# Tuning a nanobody against a DUF861 protein

The target is a DUF861 domain-containing protein from Pigmentiphaga aceris.

Target sequence: MPVTVLSQTSTVALPEDGPLLASLTDPASRTGTLHIPLEGAGDNRTGVWECTPGRFARQLKNAELMHIVAGSCTFTPEGGEPHAISAGDTLFFPAHTRGMWEIHQTLRKVFVVFADIPEQ

Starting nanobody, numbered sequentially along the chain like the target: QVQLQESGGGLVQAGGSLRLSCAASGSIFRTIFNGWYRQAPGKQRELVAVILTKMAAPADSVKGRFTISRDNAKNTVYLQMDSLRPEDTAVYYCNAQMWRRRPKQYWGQGTQVTVSS

Folding the sequences together gives this model.
């Protein structure tokens, strides 16, 4: 199995996703995503994601590990305390985590989305 | 399956109020997120307000004027629209996101709101 190296993740160009429909702000947050297939990792997904300033509600279906390489945001889980987040932080979000994101400075993350365990 | 039906639209003078309702019918396990969106002719559909299980927020463009709420016993989501302006004229769509085995979004057919000067 080859070793995969994600080089220069803070600056690599990302395919644009466009404006986020769920944005509560004007202008809407815009996102970009580079999906990176991982040989030997099953259905787990990794990549680089970027989001411009704005505010939006989100639920993560799958558990996700994120390392923030640039920017800053506040995430407020529903029923919980706000978390200030900035470059250098690493976060783990359990499956079905939901809450409000507010992006203050264009946020860029490297992520791993953990696959669901199939029902037997 | 799940169907969403908007009602309460109509013609109203600027400065007036309307209350939109969105009733859900069919099988529903859990509605986690509800939203109201609107689309004016020639514009992209935009979020107006969102409600999670415990939090609600209006979009900045309608903050202080529109309030989203939900009555779980009636399986109905509301949008209270106050201080209406001609630029609020649009078709308003109800949205629901549900989670069972995979995420699913549901949309109503829309209700017209027309605000005259």
């Amino acid at each position: 199995m080859p070793v995969t190296v994600l080089s220069q993740t803070s600056t690599v160009a990302l395919p644009e996703d466009g404006p986020l429909l769920a944005s509560l702000t004007d202008p809407a947050s815009r996102t970009g995503t580079l999906h990176i297939p991982l040989e030997g990792a099953g259905d787990n997904r990794t990549g680089v994601w970027e989001c411009t300033p704005g505010r939006f509600a989100r639920q993560l279906k799958n558990a996700e590990l994120m390392h923030i390489v640039a920017g800053s945001c506040t995430f407020t889980p529903e029923g919980g305390e706000p978390h200030a987040i900035s470059a250098g932080d690493t976060l783990f979000f359990p499956a079905h985590t939901r809450g409000m994101w507010e992006i203050h400075q264009t946020l860029r993350k490297v992520f791993v989305v953990f696959a669901d365990i199939p029902e037997q | 399956q799940v169907q969403l039906q908007e009602s309460g639209g109509g013609l109203v003078q600027a400065g007036g109020s309307l209350r939109l309702s969105c009733a859900a019918s069919g099988s529903i396990f859990r509605t986690i997120f509800n939203g109201w969106y609107r689309q004016a002719p020639g514009k992209q559909r935009e979020l107006v307000a969102v409600i999670l299980t415990k939090m609600a927020a209006p979009a900045d463009s309608v903050k202080g004027r529109f309030t989203i709420s939900r009555d779980n016993a009636k399986n109905t989501v509301y949008l209270q629209m106050d201080s209406l302006r001609p630029e609020d004229t649009a078709v308003y769509y109800c949205n629901a996101q549900m989670w069972r085995r995979r995420p699913k979004q549901y949309w109503g057919q829309g209700t017209q709101v027309t605000v005259s000067s």

All the structures and binding effects described here are computational predictions, not measurements.

## CDR2 and the surface around target Glu78

Round 1 tries Ala57Gly, which is predicted to lower affinity sharply. The binder's Ala57, in CDR2, only grazes target Leu24 and Met100, yet with glycine the complex cannot be modelled with confidence. Such light contacts hardly explain the loss. Glycine allows much more backbone freedom, so the alanine may be helping CDR2 hold its shape.

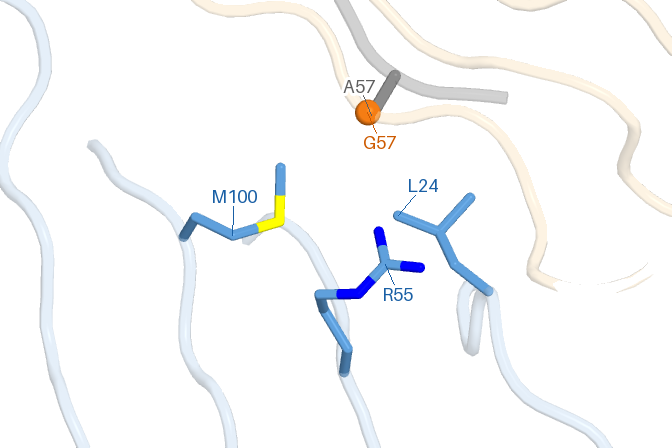
Ala57Gly near target Leu24, Arg55 and Met100, with the old side chain in gray, the new one in orange and target residues in blue. The close-ups each come from a single predicted structure, whose polar contacts are dashed; the description keeps to bonds found in a majority of the models.

With Leu52Ile in round 2, the binder is expected to bind far worse. Its Leu52 rests against target Ala57, Glu78 and Gly99, while the variant has no reliable placement. Isoleucine is just as large and oily but branches closer to the backbone, which suggests that shape matters at this CDR2 position.

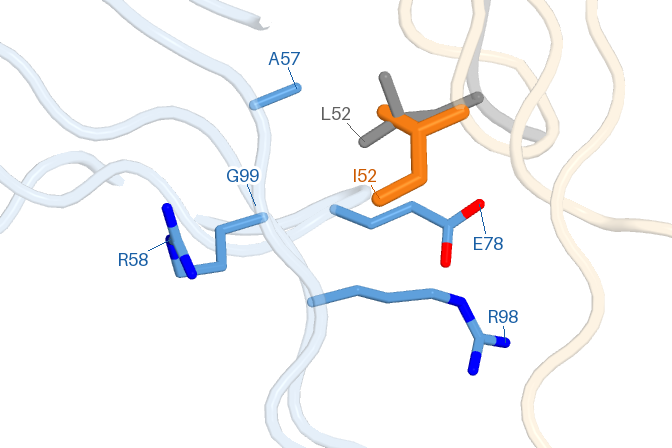
Leu52Ile beside target Ala57, Arg58, Glu78, Arg98 and Gly99.

Round 3 combines Val50Trp + Lys54His + Ala59Leu and, compared with the best design so far, is predicted to reduce affinity greatly. Within CDR2, Val50 sits against target Leu24 and Ala57, Lys54 has a backbone hydrogen bond to target Glu78, and Ala59 touches target Leu24. No convincing complex emerges. Larger side chains at 50 and 59 could crowd the patch around Leu24, but the blame cannot be assigned to any one mutation.

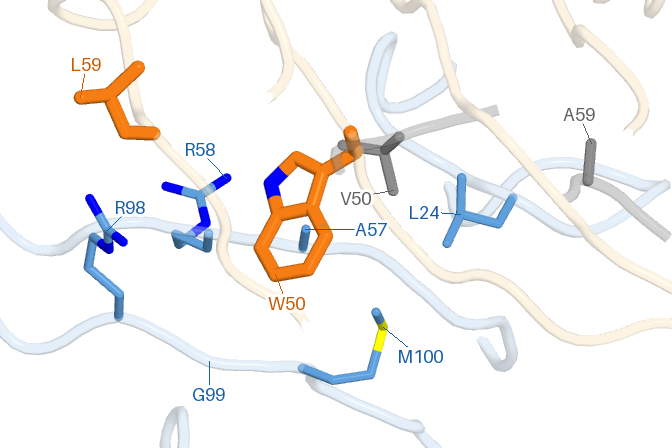
Val50Trp and Ala59Leu with target Leu24, Ala57, Arg58, Arg98, Gly99 and Met100.

Round 4's Thr53Ile is modelled as strongly affinity-lowering. The binder's Thr53 hydrogen-bonds to target Glu78 through both backbone and side chain, and the variant's binding mode is uncertain. Isoleucine keeps threonine's branching but has no hydroxyl, so it probably leaves the glutamate short of a polar partner.

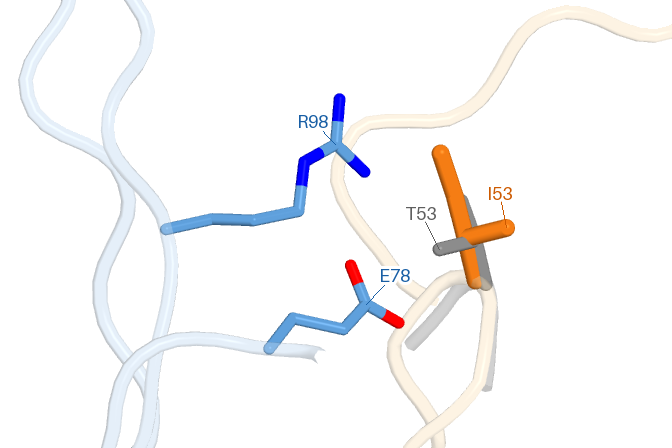
Thr53Ile next to target Glu78 and Arg98.

In round 5, Lys54Pro leaves a binder that likely binds much worse, according to the prediction. The binder's Lys54 lies against target Glu78 and shares a backbone hydrogen bond with it, whereas the proline variant yields no trustworthy complex. Proline has no amide hydrogen to donate and restricts the backbone, and either could upset this stretch of CDR2.

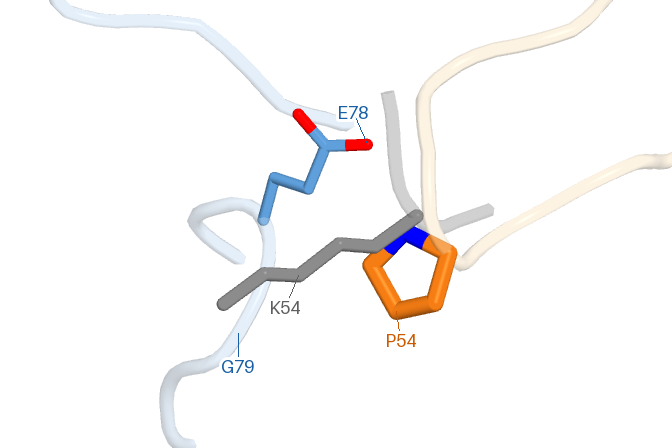
Lys54Pro, laid onto the earlier design's pose, with target Glu78 and Gly79.

Round 6 tests Lys54Val, which is predicted to enhance affinity over the best design so far. Valine keeps both the backbone hydrogen bond and the packing with target Glu78, so lysine's positive charge appears dispensable even beside an acid. The unchanged contacts do not explain the gain, though valine may steady the loop while keeping the amide hydrogen that proline lacks. Lys54Val is carried forward.

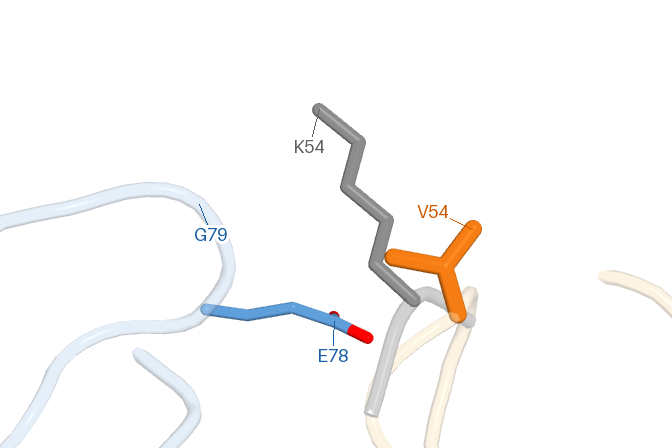
Lys54Val beside target Glu78 and Gly79.

## CDR2 and CDR3 along the strand from target Arg55 to Gln59

Round 7 brings Pro58Tyr + Gln97Glu + Trp99Ile, a set computed to be affinity-enhancing. In CDR2, Pro58 only brushes target Leu24 and Arg55, while Tyr58 gains a backbone hydrogen bond to Arg55. In CDR3, Glu97 stays in faint contact with target Gln59, and Ile99 keeps the tryptophan's packing against target Gln59 and Lys61 but gives up His96.

Elsewhere, the binder's Ala57 takes over from its Met55 against target Met100, and its Ala59 and Asp60 lose their packing and backbone hydrogen bond, respectively, with target Leu24. Replacing proline may let CDR2 resettle along the strand, but no mutation can be credited alone. All three are kept.

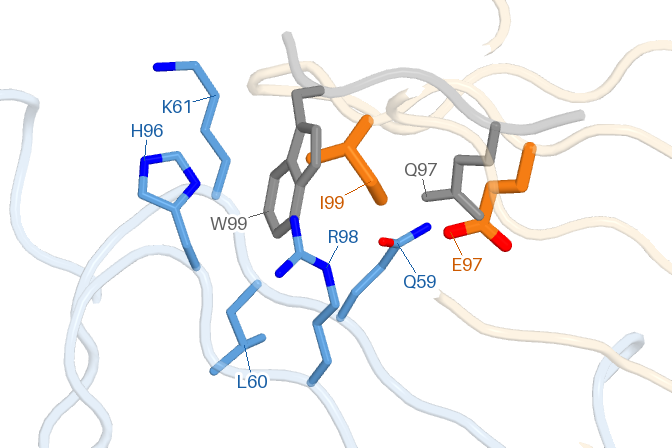
Trp99Ile and Gln97Glu with target Gln59, Leu60, Lys61, His96 and Arg98.

With Tyr58Phe in round 8, the binder is expected to bind worse. The backbone hydrogen bond to target Arg55 survives, but the binder's Phe33 loses touch with target Arg58, and its Leu52 with target Ala57. The tyrosine hydroxyl has no evident partner on the target, so any help it gives is probably indirect. Tyr58 stays.

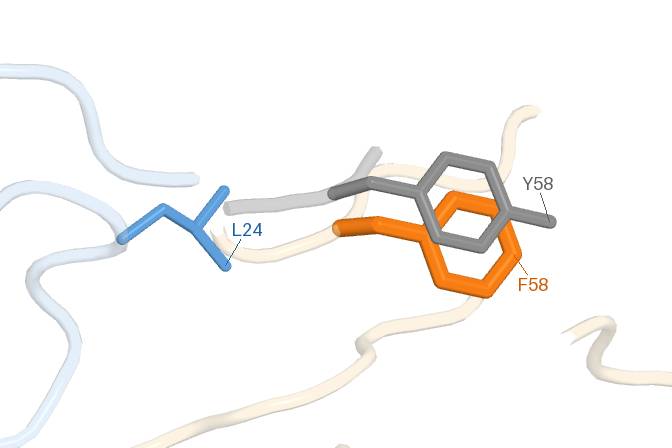
Tyr58Phe shown with target Leu24.

## The CDRs and their nonpolar contacts

Round 9 makes Thr31Leu + Ile32Leu + Leu52Asn, predicted to bind far more weakly than the best design so far. In CDR1, Thr31 and Ile32 only skim target Gln59, whereas Leu52 now nestles among target Ala57, Glu78, Arg98 and Gly99. The variant cannot be positioned with any assurance. Putting a small polar amide in place of that leucine is a plausible cause, though the CDR1 mutations could contribute.

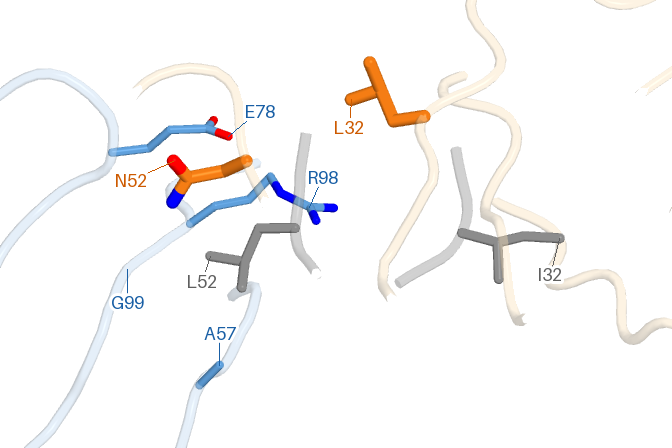
Leu52Asn and Ile32Leu with target Ala57, Glu78, Arg98 and Gly99.

Val50Tyr, in round 10, comes out as strongly affinity-lowering in the prediction. The binder's Val50 fits against target Leu24 and Ala57, and with tyrosine no dependable arrangement is found. This compact hydrophobic patch probably has no room for an aromatic ring, a reading that also fits the earlier variant containing Val50Trp.

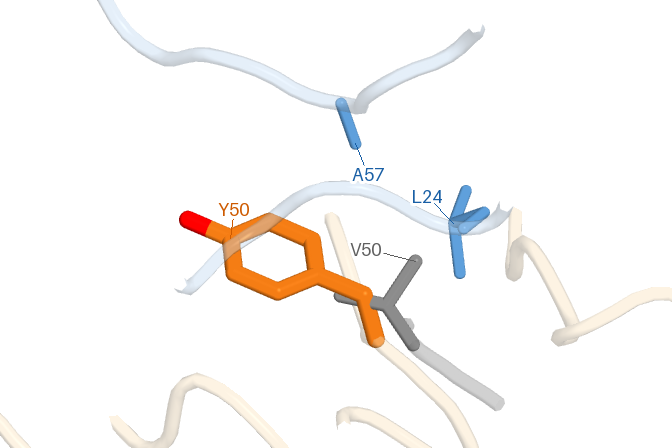
Val50Tyr beside target Leu24 and Ala57.

In round 11, Gln105Pro gives a binder that is expected to bind less well. Gln105, in CDR3, has a glancing contact with target Leu21, and proline makes no lasting contact. The larger change lies elsewhere: the binder's Phe33 comes away from target Ala57, Arg58 and Gln59, although its Leu52 picks up Gln59. Proline may reshape CDR3 enough to shift how the neighboring loops sit.

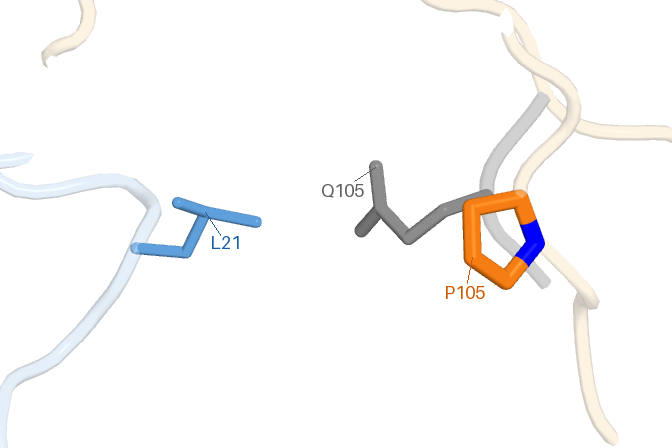
Gln105Pro near target Leu21.

Round 12 tries Leu52Arg, predicted to cut affinity steeply relative to the best design so far. Leucine's contacts with target Ala57, Glu78, Arg98 and Gly99 give way to an unresolved binding mode. Arginine could in principle pair with Glu78, but it would also bring a long, positively charged side chain close to Arg98, in a space that seems suited to a compact nonpolar group.

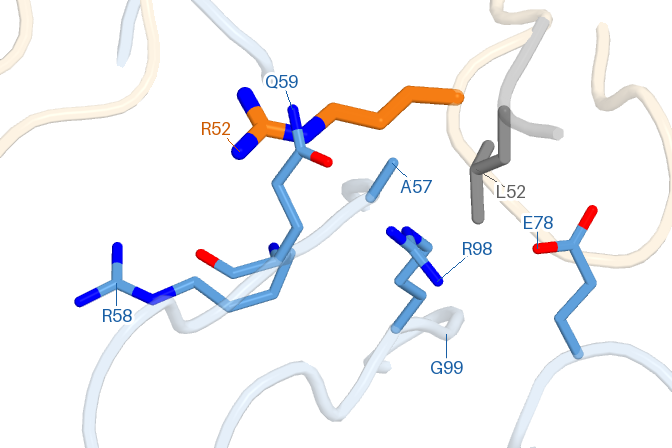
Leu52Arg, laid onto the earlier design's pose, with target Ala57, Arg58, Gln59, Glu78, Arg98 and Gly99.

Round 13's Leu52Glu is modelled as heavily affinity-lowering. Again, no credible complex replaces the one in which leucine fills this site. Glutamate might suit target Arg98, but it would face target Glu78 and be costly to shield from water. With both charges and isoleucine faring poorly, the site appears to select for leucine's shape as well as its hydrophobicity.

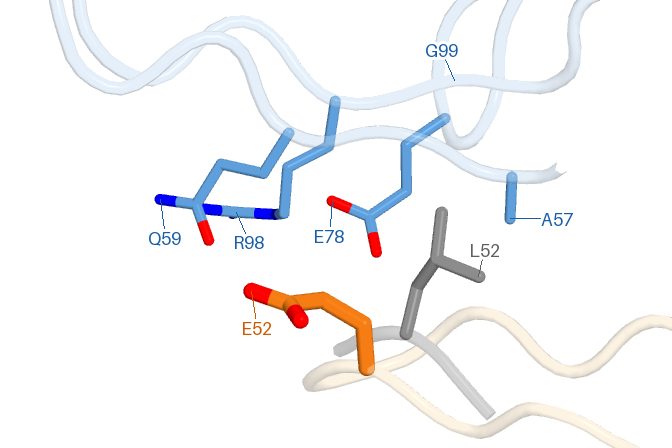
Leu52Glu among target Ala57, Gln59, Glu78, Arg98 and Gly99.

## CDR1 and CDR3 near target Gln59 and Arg98

With Phe33Met in round 14, the binder is expected to bind better. Phe33, in CDR1, spreads across target Ala57, Arg58, Gln59 and Arg98, while methionine keeps only Ala57. Its neighbors gain, however. The binder's Ile32 forms a backbone hydrogen bond to target Arg98, its Glu97 forms one to target Gln59, and its Met55 returns to target Met100. A slimmer, more flexible side chain may let the surrounding loops move closer. Phe33Met is carried forward.

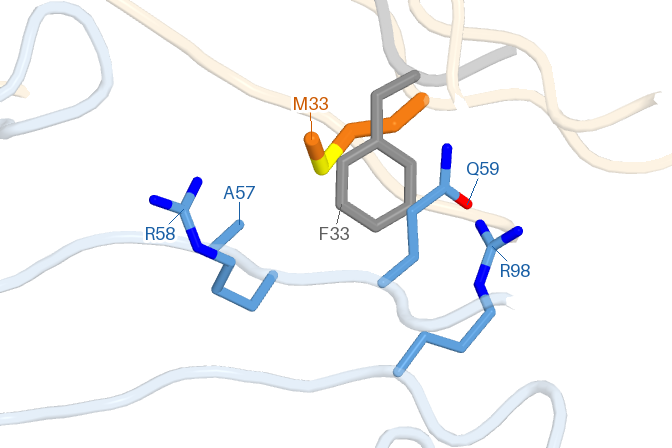
Phe33Met with target Ala57, Arg58, Gln59 and Arg98.

Round 15 combines Ile32Ala + Arg100Gly + Lys104Val and is predicted to roughly preserve the affinity of the best design so far. Ala32 retains the backbone hydrogen bond to target Arg98. In CDR3, position 100 still only grazes target Lys61, and position 104 has no persistent contact before or after. The binder's Thr31 gains a backbone hydrogen bond to Arg98, while its Glu97 loses packing against target Gln59. The replaced side chains seem to contribute little, although their effects could offset each other. The set is not kept.

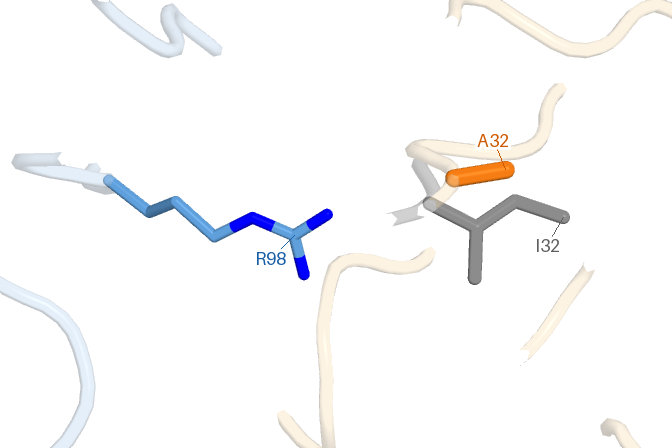
Ile32Ala beside target Arg98.

Round 16's Thr31Asp is computed to be about affinity-preserving. The binder's Thr31 lightly touches target Gln59 and Arg98, while aspartate makes a backbone hydrogen bond to Gln59 and a hydrogen bond to target His96. These bring no clear gain, perhaps because they merely replace bonds that the polar groups would otherwise make with water. Thr31 stays.

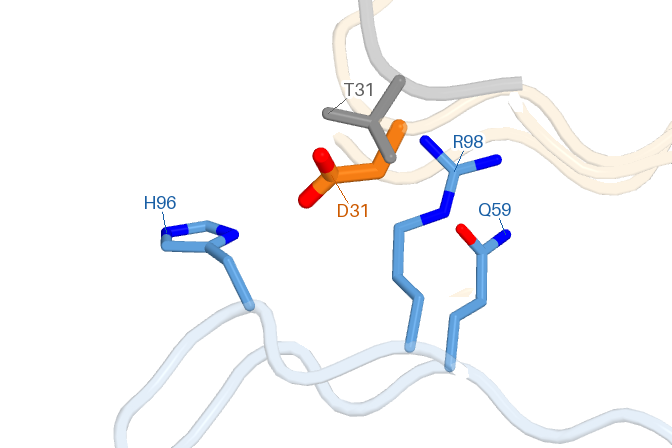
Thr31Asp with target Gln59, His96 and Arg98.

## The whole interface

The best design overall is the one from round 14, carrying Phe33Met + Lys54Val + Pro58Tyr + Gln97Glu + Trp99Ile. It is predicted to bind far better than the starting nanobody, and its interface is modelled with confidence.

Final sequence: QVQLQESGGGLVQAGGSLRLSCAASGSIFRTIMNGWYRQAPGKQRELVAVILTVMAAYADSVKGRFTISRDNAKNTVYLQMDSLRPEDTAVYYCNAEMIRRRPKQYWGQGTQVTVSS

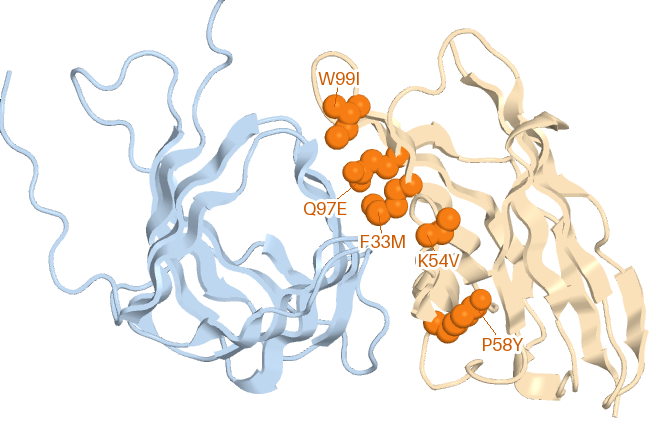
The whole final complex, with the target in pale blue, the binder in pale orange and the side chains that differ from the start as orange spheres.

The predictions favor a closely fitted CDR2. That means a small hydrophobic side chain, Val50, against target Leu24 and Ala57, and leucine specifically at 52, against target Glu78, Arg98 and Gly99. Target Glu78 is the polar anchor, held by backbone hydrogen bonds involving binder residues 53 to 55 and by the Thr53 hydroxyl, with valine preferred to lysine at 54. The binder's Met55 and Ala57 cover target Met100, and tyrosine is favored over phenylalanine at 58, beside target Arg55.

In CDR1, flexible Met33 is favored over phenylalanine against target Ala57. In CDR3, polar Glu97 hydrogen-bonds to target Gln59, nonpolar Ile99 lies against target Gln59 and Lys61, and Arg101 has a backbone hydrogen bond to Lys61, though none of these was tested alone. The unmutated framework adds Tyr37 and Trp107 against target Leu21, Leu47 against target Ala22 and Leu24, and a salt bridge from Asp60 to target Arg55.

The predictions argue against an aromatic ring at binder position 50, charge or altered branching at 52, losing the hydroxyl at 53 or 58, glycine at 57, and proline at 54 or 105. Positions 31, 32, 100 and 104 look more forgiving, but the mutations tolerated there bring no predicted gain in affinity.